A tyrosine on a loop of Exodeoxyribonuclease III, with an arginine as its next neighbour, marks the site considered here. Around it lie more arginines and lysines, several tryptophans and some acidic side chains. A 72-residue minibinder of three helices is modelled against this surface, and each of its mutants is compared with the best design so far. All structures and all gains or losses in binding are computed, and none has been checked by measurement.

Target sequence: MRLRIATWNVNSVRLRAEQAARFVDEQAPDVLCMQEIKCQEGEFPREAFEAMGLPHLKIAGQKGWHGVAIASRLPIEDVPTLMNCREGHARCVAVKVAGVEIQNFYIPAGGDLPDRVANPKFDHKLDFYETLTAALKQRDPKAPLIVTGDLNIAPGENDVWSHRQMLKVVSHTPPELEAFEALIKSMDLLDLPRLATPEPEKLFSWWSYRAADFRKSNRGLRLDHILASPGLRDAAILDGKVSSRVHDDVREWERPSDHAPVTADLKV

Starting binder sequence: QLTLEEDDDNPARYEEAFEAYMEYLFEQAEASEDPDEGMDAVIHFGNRYDSDPTPEERKESKRRIREFLAQQ

P35W puts a tryptophan in binder helix 2, replacing a proline that only grazes target R219. This mutant is predicted to bind less avidly than the starting design and is set aside. It cannot be placed reliably on the target, so the idea that the large ring lacks room remains a guess.

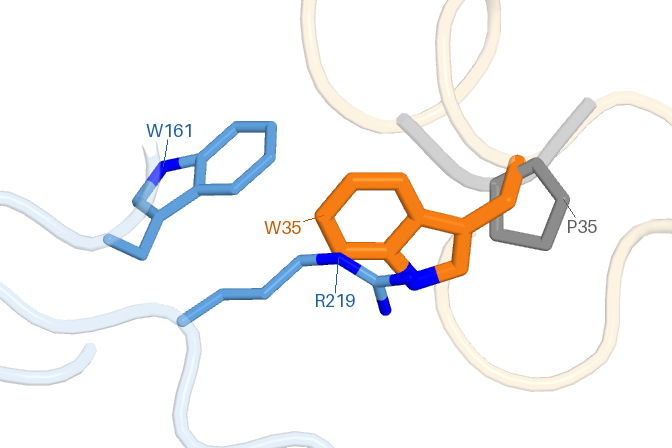
P35W laid onto the earlier design's pose, with the old side chain in gray, the new one in orange, and target W161 and R219 in blue. These views use one predicted model apiece and draw its polar contacts as dashes; only those that persist from model to model count as bonds in the text.

F26G removes a helix 1 phenylalanine that rests against target Y209. Swapping in glycine is predicted to leave an about equally good binder, and the starting design is retained. G26 just brushes target R210, while binder M22 now meets target Y209 and binder P53 meets target W65. Either the ring contributes little or these contacts make up for it.

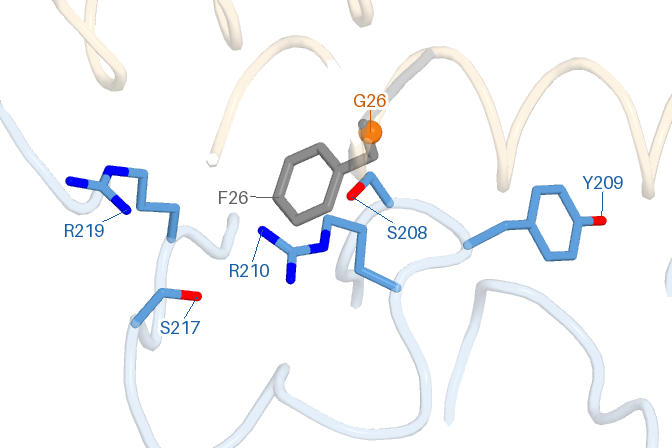
F26G beside target S208, Y209 and R210.

E23D/F26K/N47L alters helices 1 and 2. Binder E23 lies against target R210 and F26 against target Y209, while N47 touches target D112 and hydrogen-bonds to the backbone of target V170. The computed outcome is a less stable complex, and the mutations are dropped. No dependable pose emerges. A leucine side chain cannot make the asparagine's hydrogen bond, but any of the three changes could be responsible.

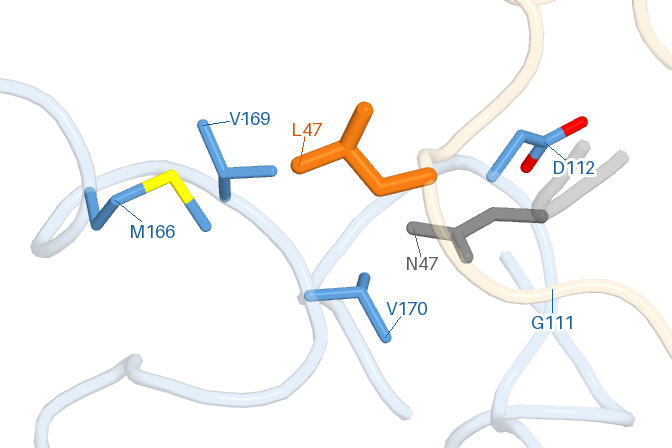
N47L near target G111, D112, V169 and V170.

P11E/M22D/D36L replaces a proline with no lasting target contact, a methionine that skims target S208, and an aspartate that touches target W161 and forms a salt bridge with target R219. With these mutations, affinity is expected to decrease, so the starting design stands. The mutant's placement is uncertain. Loss of the charge at position 36 is one plausible cause, though it is not tested alone.

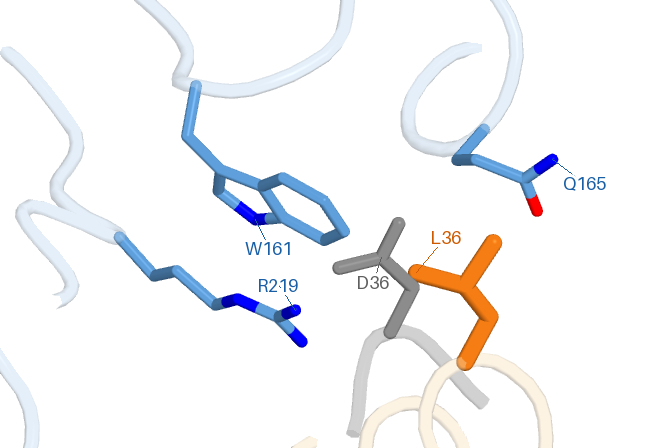
D36L beside target W161, Q165 and R219.

A12E/E19V/H44Q changes an alanine at the edge of target L15, a glutamate that pairs with target R16 and leans on target R210, and a histidine against target V169. Predicted affinity goes up, making this the best design so far. E12 settles against target L15, and V19 joins binder F18 and M22 around target Y209. Q44 makes only glancing contact, while binder D40 reaches target V169. This comparison cannot say which mutation helps.

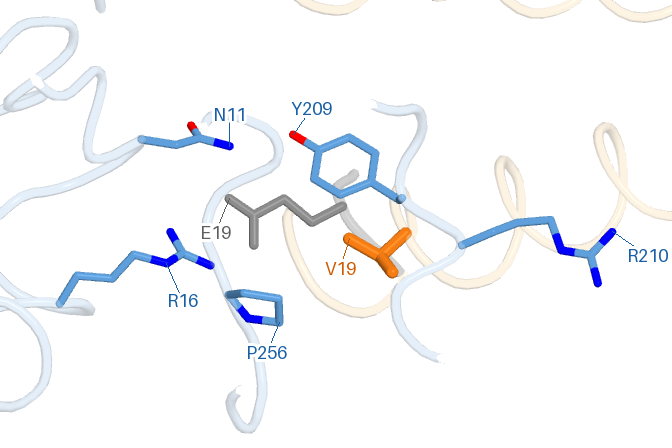
E19V among target N11, R16, Y209 and R210.

V19E returns glutamate to the position where valine now touches target Y209. The predicted verdict is stabilizing, and the mutation is carried forward. E19 forms salt bridges with target R16 and R210, which apparently outweigh the hydrophobic contacts lost at target Y209. The preceding gain therefore seems to come from A12E, H44Q or both, in spite of the valine.

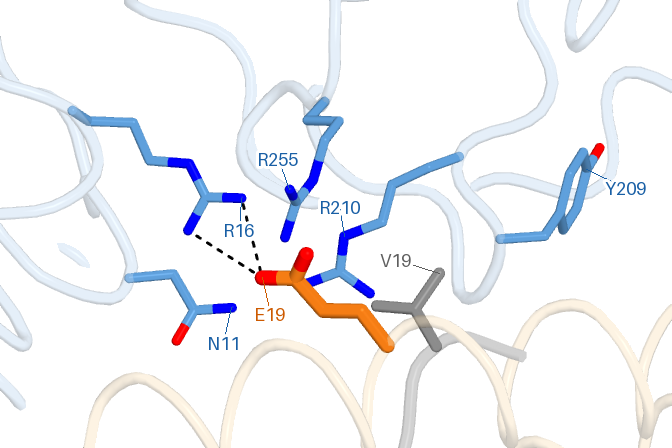
V19E among target R16, Y209, R210 and R255.

F26S exchanges the phenylalanine lying against target Y209 for a small polar residue. This mutant is predicted to bind more avidly than the best design so far, and it takes that place. S26 hydrogen-bonds to target S208, and elsewhere binder E37 pairs with target K168. Since glycine is about neutral here, albeit in the starting background, the benefit probably comes from the hydroxyl more than from removing the ring.

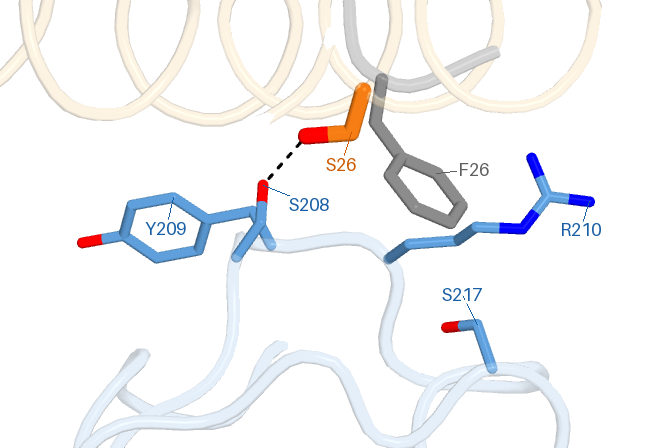
F26S beside target S208, Y209, R210 and S217.

I43Y enlarges a helix 2 isoleucine nestled among target M166, V169 and W206. Swapping in tyrosine is expected to give a weaker binder, so isoleucine stays. Y43 hydrogen-bonds to target W161 and the backbone of target R219, but both it and binder D40 lose touch with target V169. The new hydrogen bonds seem not to repay a poorer fit in this hydrophobic patch.

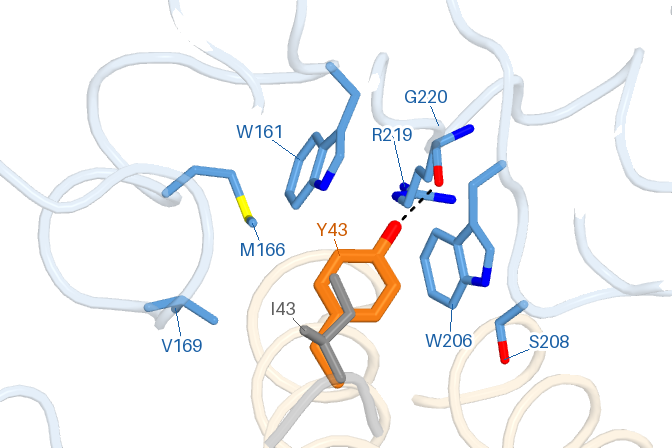
I43Y among target W161, M166, V169, W206 and R219.

E16K/E37G removes two binder glutamates: E16 touches target L15 and pairs with target R255, and E37 pairs with target K168. The modelled outcome is a greatly destabilized complex, and neither mutation is kept. K16 and G37 scarcely reach the target, and binder D36 also loses its salt bridge to target R219. Making the binder more positive probably suits this basic surface poorly, although each mutation's share is unknown.

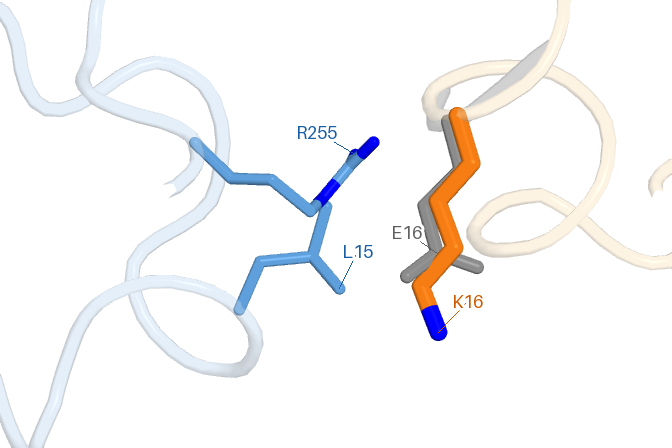
E16K beside target L15 and R255.

E27R/D52A/R58K alters a glutamate paired with target R210, a loop aspartate against target H66, and a helix 3 arginine against target W65. With these changes, affinity is expected to fall sharply, and the mutant is discarded. A52 and K58 keep their predecessors' partners, whereas R27 loses the salt bridge and only grazes target A211 and D213. The charge reversal is a natural suspect, but the other mutations may contribute.

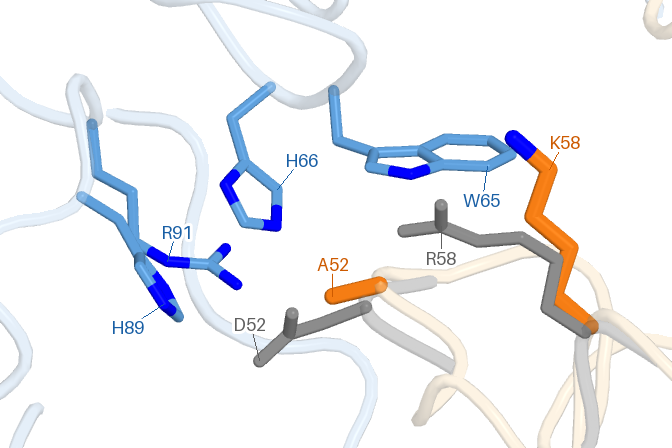
D52A and R58K near target W65, H66, H89 and R91.

E15Q neutralizes a helix 1 glutamate that hydrogen-bonds to target N11, touches target L15 and forms a salt bridge with target K38. Under this mutation, computed affinity rises, and it joins the best design so far. Q15 hydrogen-bonds to target N11, K38 and Y209 while staying against target L15. An amide can both donate and accept hydrogen bonds, which may suit these mixed partners better than a carboxylate does.

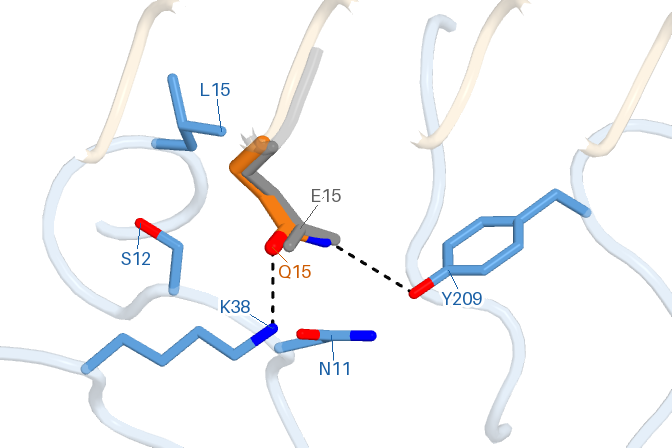
E15Q among target N11, L15, K38 and Y209.

E19V, now made alone, replaces the glutamate that pairs with target R16 and rests on target Y209. The prediction is strongly destabilizing, and glutamate is retained. Valine keeps the contact with target Y209, and nothing changes elsewhere, which points to the lost salt bridge as the cause. This agrees with V19E and shows how a favorable group of mutations can conceal an unfavorable member.

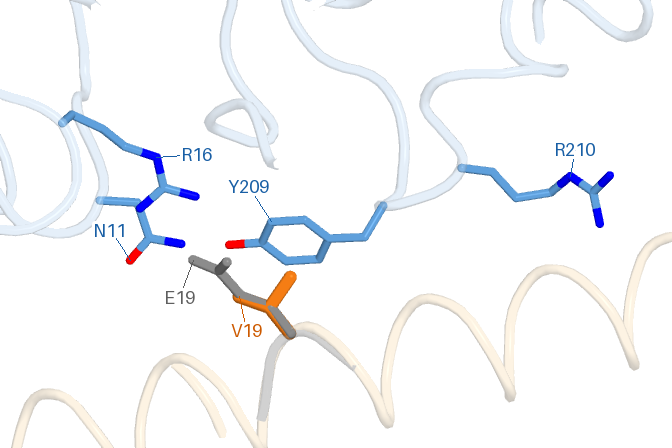
E19V beside target N11, R16, Y209 and R210.

P53W replaces a binder loop proline that sits against target W65. The mutant is expected to bind far less avidly than the best design so far and is rejected. No trustworthy pose is available to explain why. Proline may hold the loop in a useful shape, or tryptophan may be too large for the space.

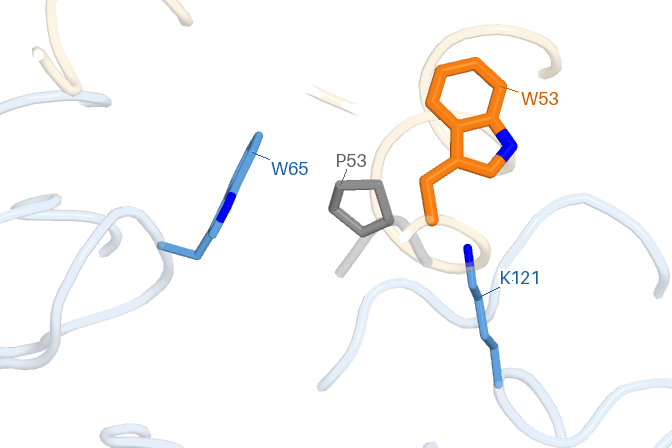
P53W laid onto the earlier design's pose, near target W65 and K121.

R58V shortens the helix 3 arginine that lies against target W65. Swapping in valine is predicted to leave a much weaker binder, so arginine stays. V58 still touches target W65, but binder E30 and D40 lose hydrogen bonds to target S217 and Q165, respectively. The local contacts do not explain so large a drop. Lysine here also belongs to a poorly ranked mutant, consistent with a preference for arginine.

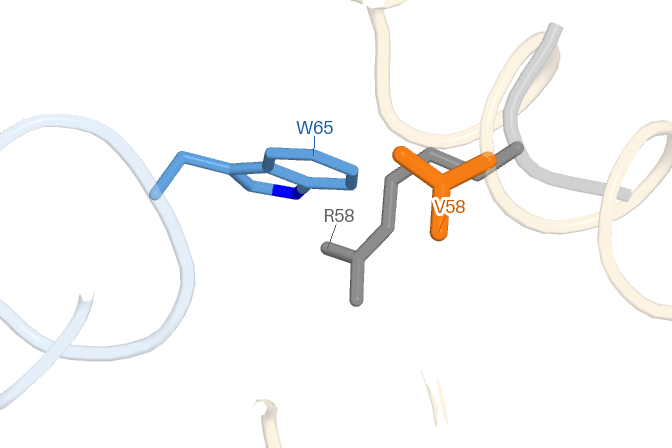
R58V beside target W65.

E23R/D50G replaces a glutamate paired with target R210 and an aspartate that pairs with target K38 but lies close to the target's acidic E36 and D258. The computed outcome is a more stable complex, and both mutations are carried forward. R23 lies along target Y209 and R210, despite the nearby positive charge of target R255, and G50 makes little contact. Binder E19 and S26 gain hydrogen bonds to target Y209. Relief of repulsion at position 50 and new packing at position 23 are both plausible causes, and they cannot be separated.

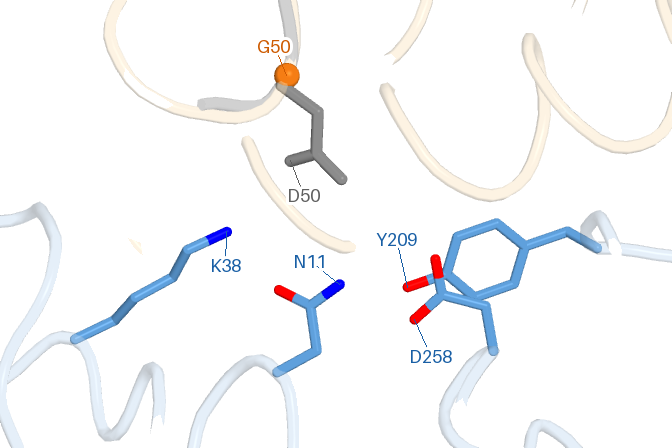
D50G near target N11, K38, Y209 and D258.

R23M/R48H/Y49D changes the arginine against target Y209 and R210, another that pairs with target D112 and hydrogen-bonds through its backbone to target K121, and a tyrosine that skims target W65. In this case affinity is predicted to decrease greatly, and the mutations are dropped. The binder shifts on the target: M23 and H48 have no persistent partners, D49 approaches the like charge of target D258, and binder E30 loses its salt bridges. Lost pairing and new repulsion may both matter, but no single mutation can be blamed.

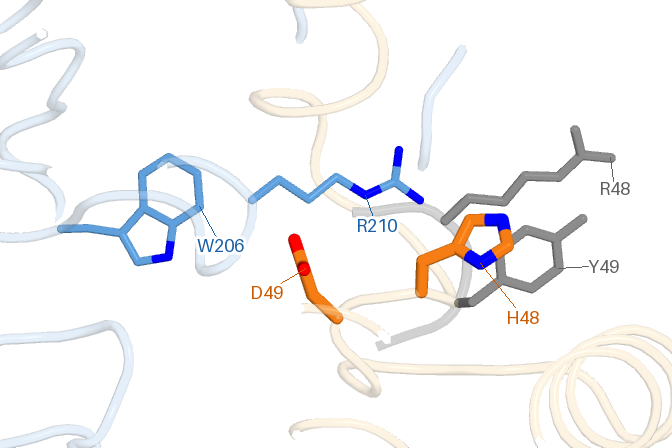
R48H and Y49D, with the old binder laid onto the new pose and target W206 and R210 drawn.

Y14M replaces a helix 1 tyrosine that leans on target W65. Under this mutation, modelled affinity goes down steeply, and tyrosine is kept. M14 finds no lasting contact, and although binder D52 gains a salt bridge to target R91, binder E30, D36 and N47 lose polar contacts. The aromatic ring probably helps seat the binder in a way that flexible methionine cannot.

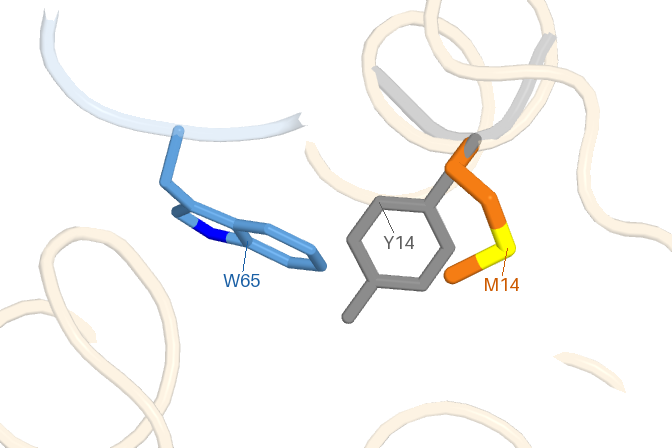
Y14M beside target W65.

E19L replaces the glutamate that pairs with target R16 and both touches and hydrogen-bonds to target Y209. The predicted verdict is strongly destabilizing, and the mutation is not adopted. L19 keeps only nonpolar contact with target Y209, while binder Q15, M22 and R23 lose some packing. Leucine is closer to glutamate in size than valine is, yet both fare badly, suggesting that the position needs the carboxylate.

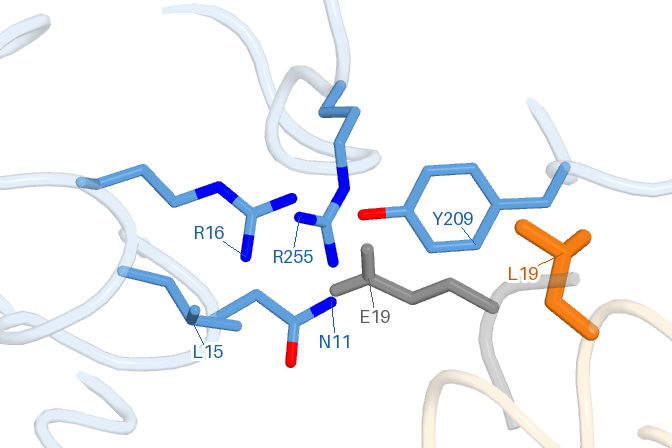
E19L among target N11, L15, R16, Y209 and R255.

The best design overall is thus the E23R/D50G mutant, which differs from the start by A12E/E15Q/E23R/F26S/H44Q/D50G. It is predicted to bind far better than the starting design, and its interface is modelled with confidence.

Final binder sequence: QLTLEEDDDNPERYQEAFEAYMRYLSEQAEASEDPDEGMDAVIQFGNRYGSDPTPEERKESKRRIREFLAQQ

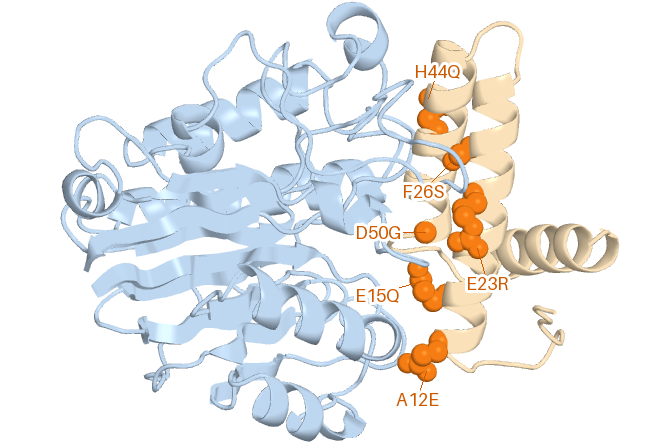
The whole final complex, with the target in pale blue, the binder in pale orange, and the side chains that differ from the start as orange spheres.

The predictions favor a binder that sets acidic side chains opposite the target's arginines. The clearest case is binder E19 with target R16. In the final model, binder E12 also pairs with target R14, E16 with target R255, and E30 and D36 with target R219, though none of these is tested alone. Charge is best matched locally: binder R48 faces target D112, and the best design has no acid at position 50, near target E36 and D258. Around target Y209, neutral hydrogen-bonding residues are preferred at binder positions 15 and 26, namely glutamine and serine.

For packing, the predictions favor isoleucine over tyrosine at binder position 43, against target M166, V169 and W206, and they favor keeping binder Y14, P53 and R58 around target W65. They disfavor valine or leucine at binder position 19, tryptophan in place of the prolines at 35 and 53, and the combinations that put positive charge at 16 or 27 or strip the side-chain polar contacts from 36, 47 or 48.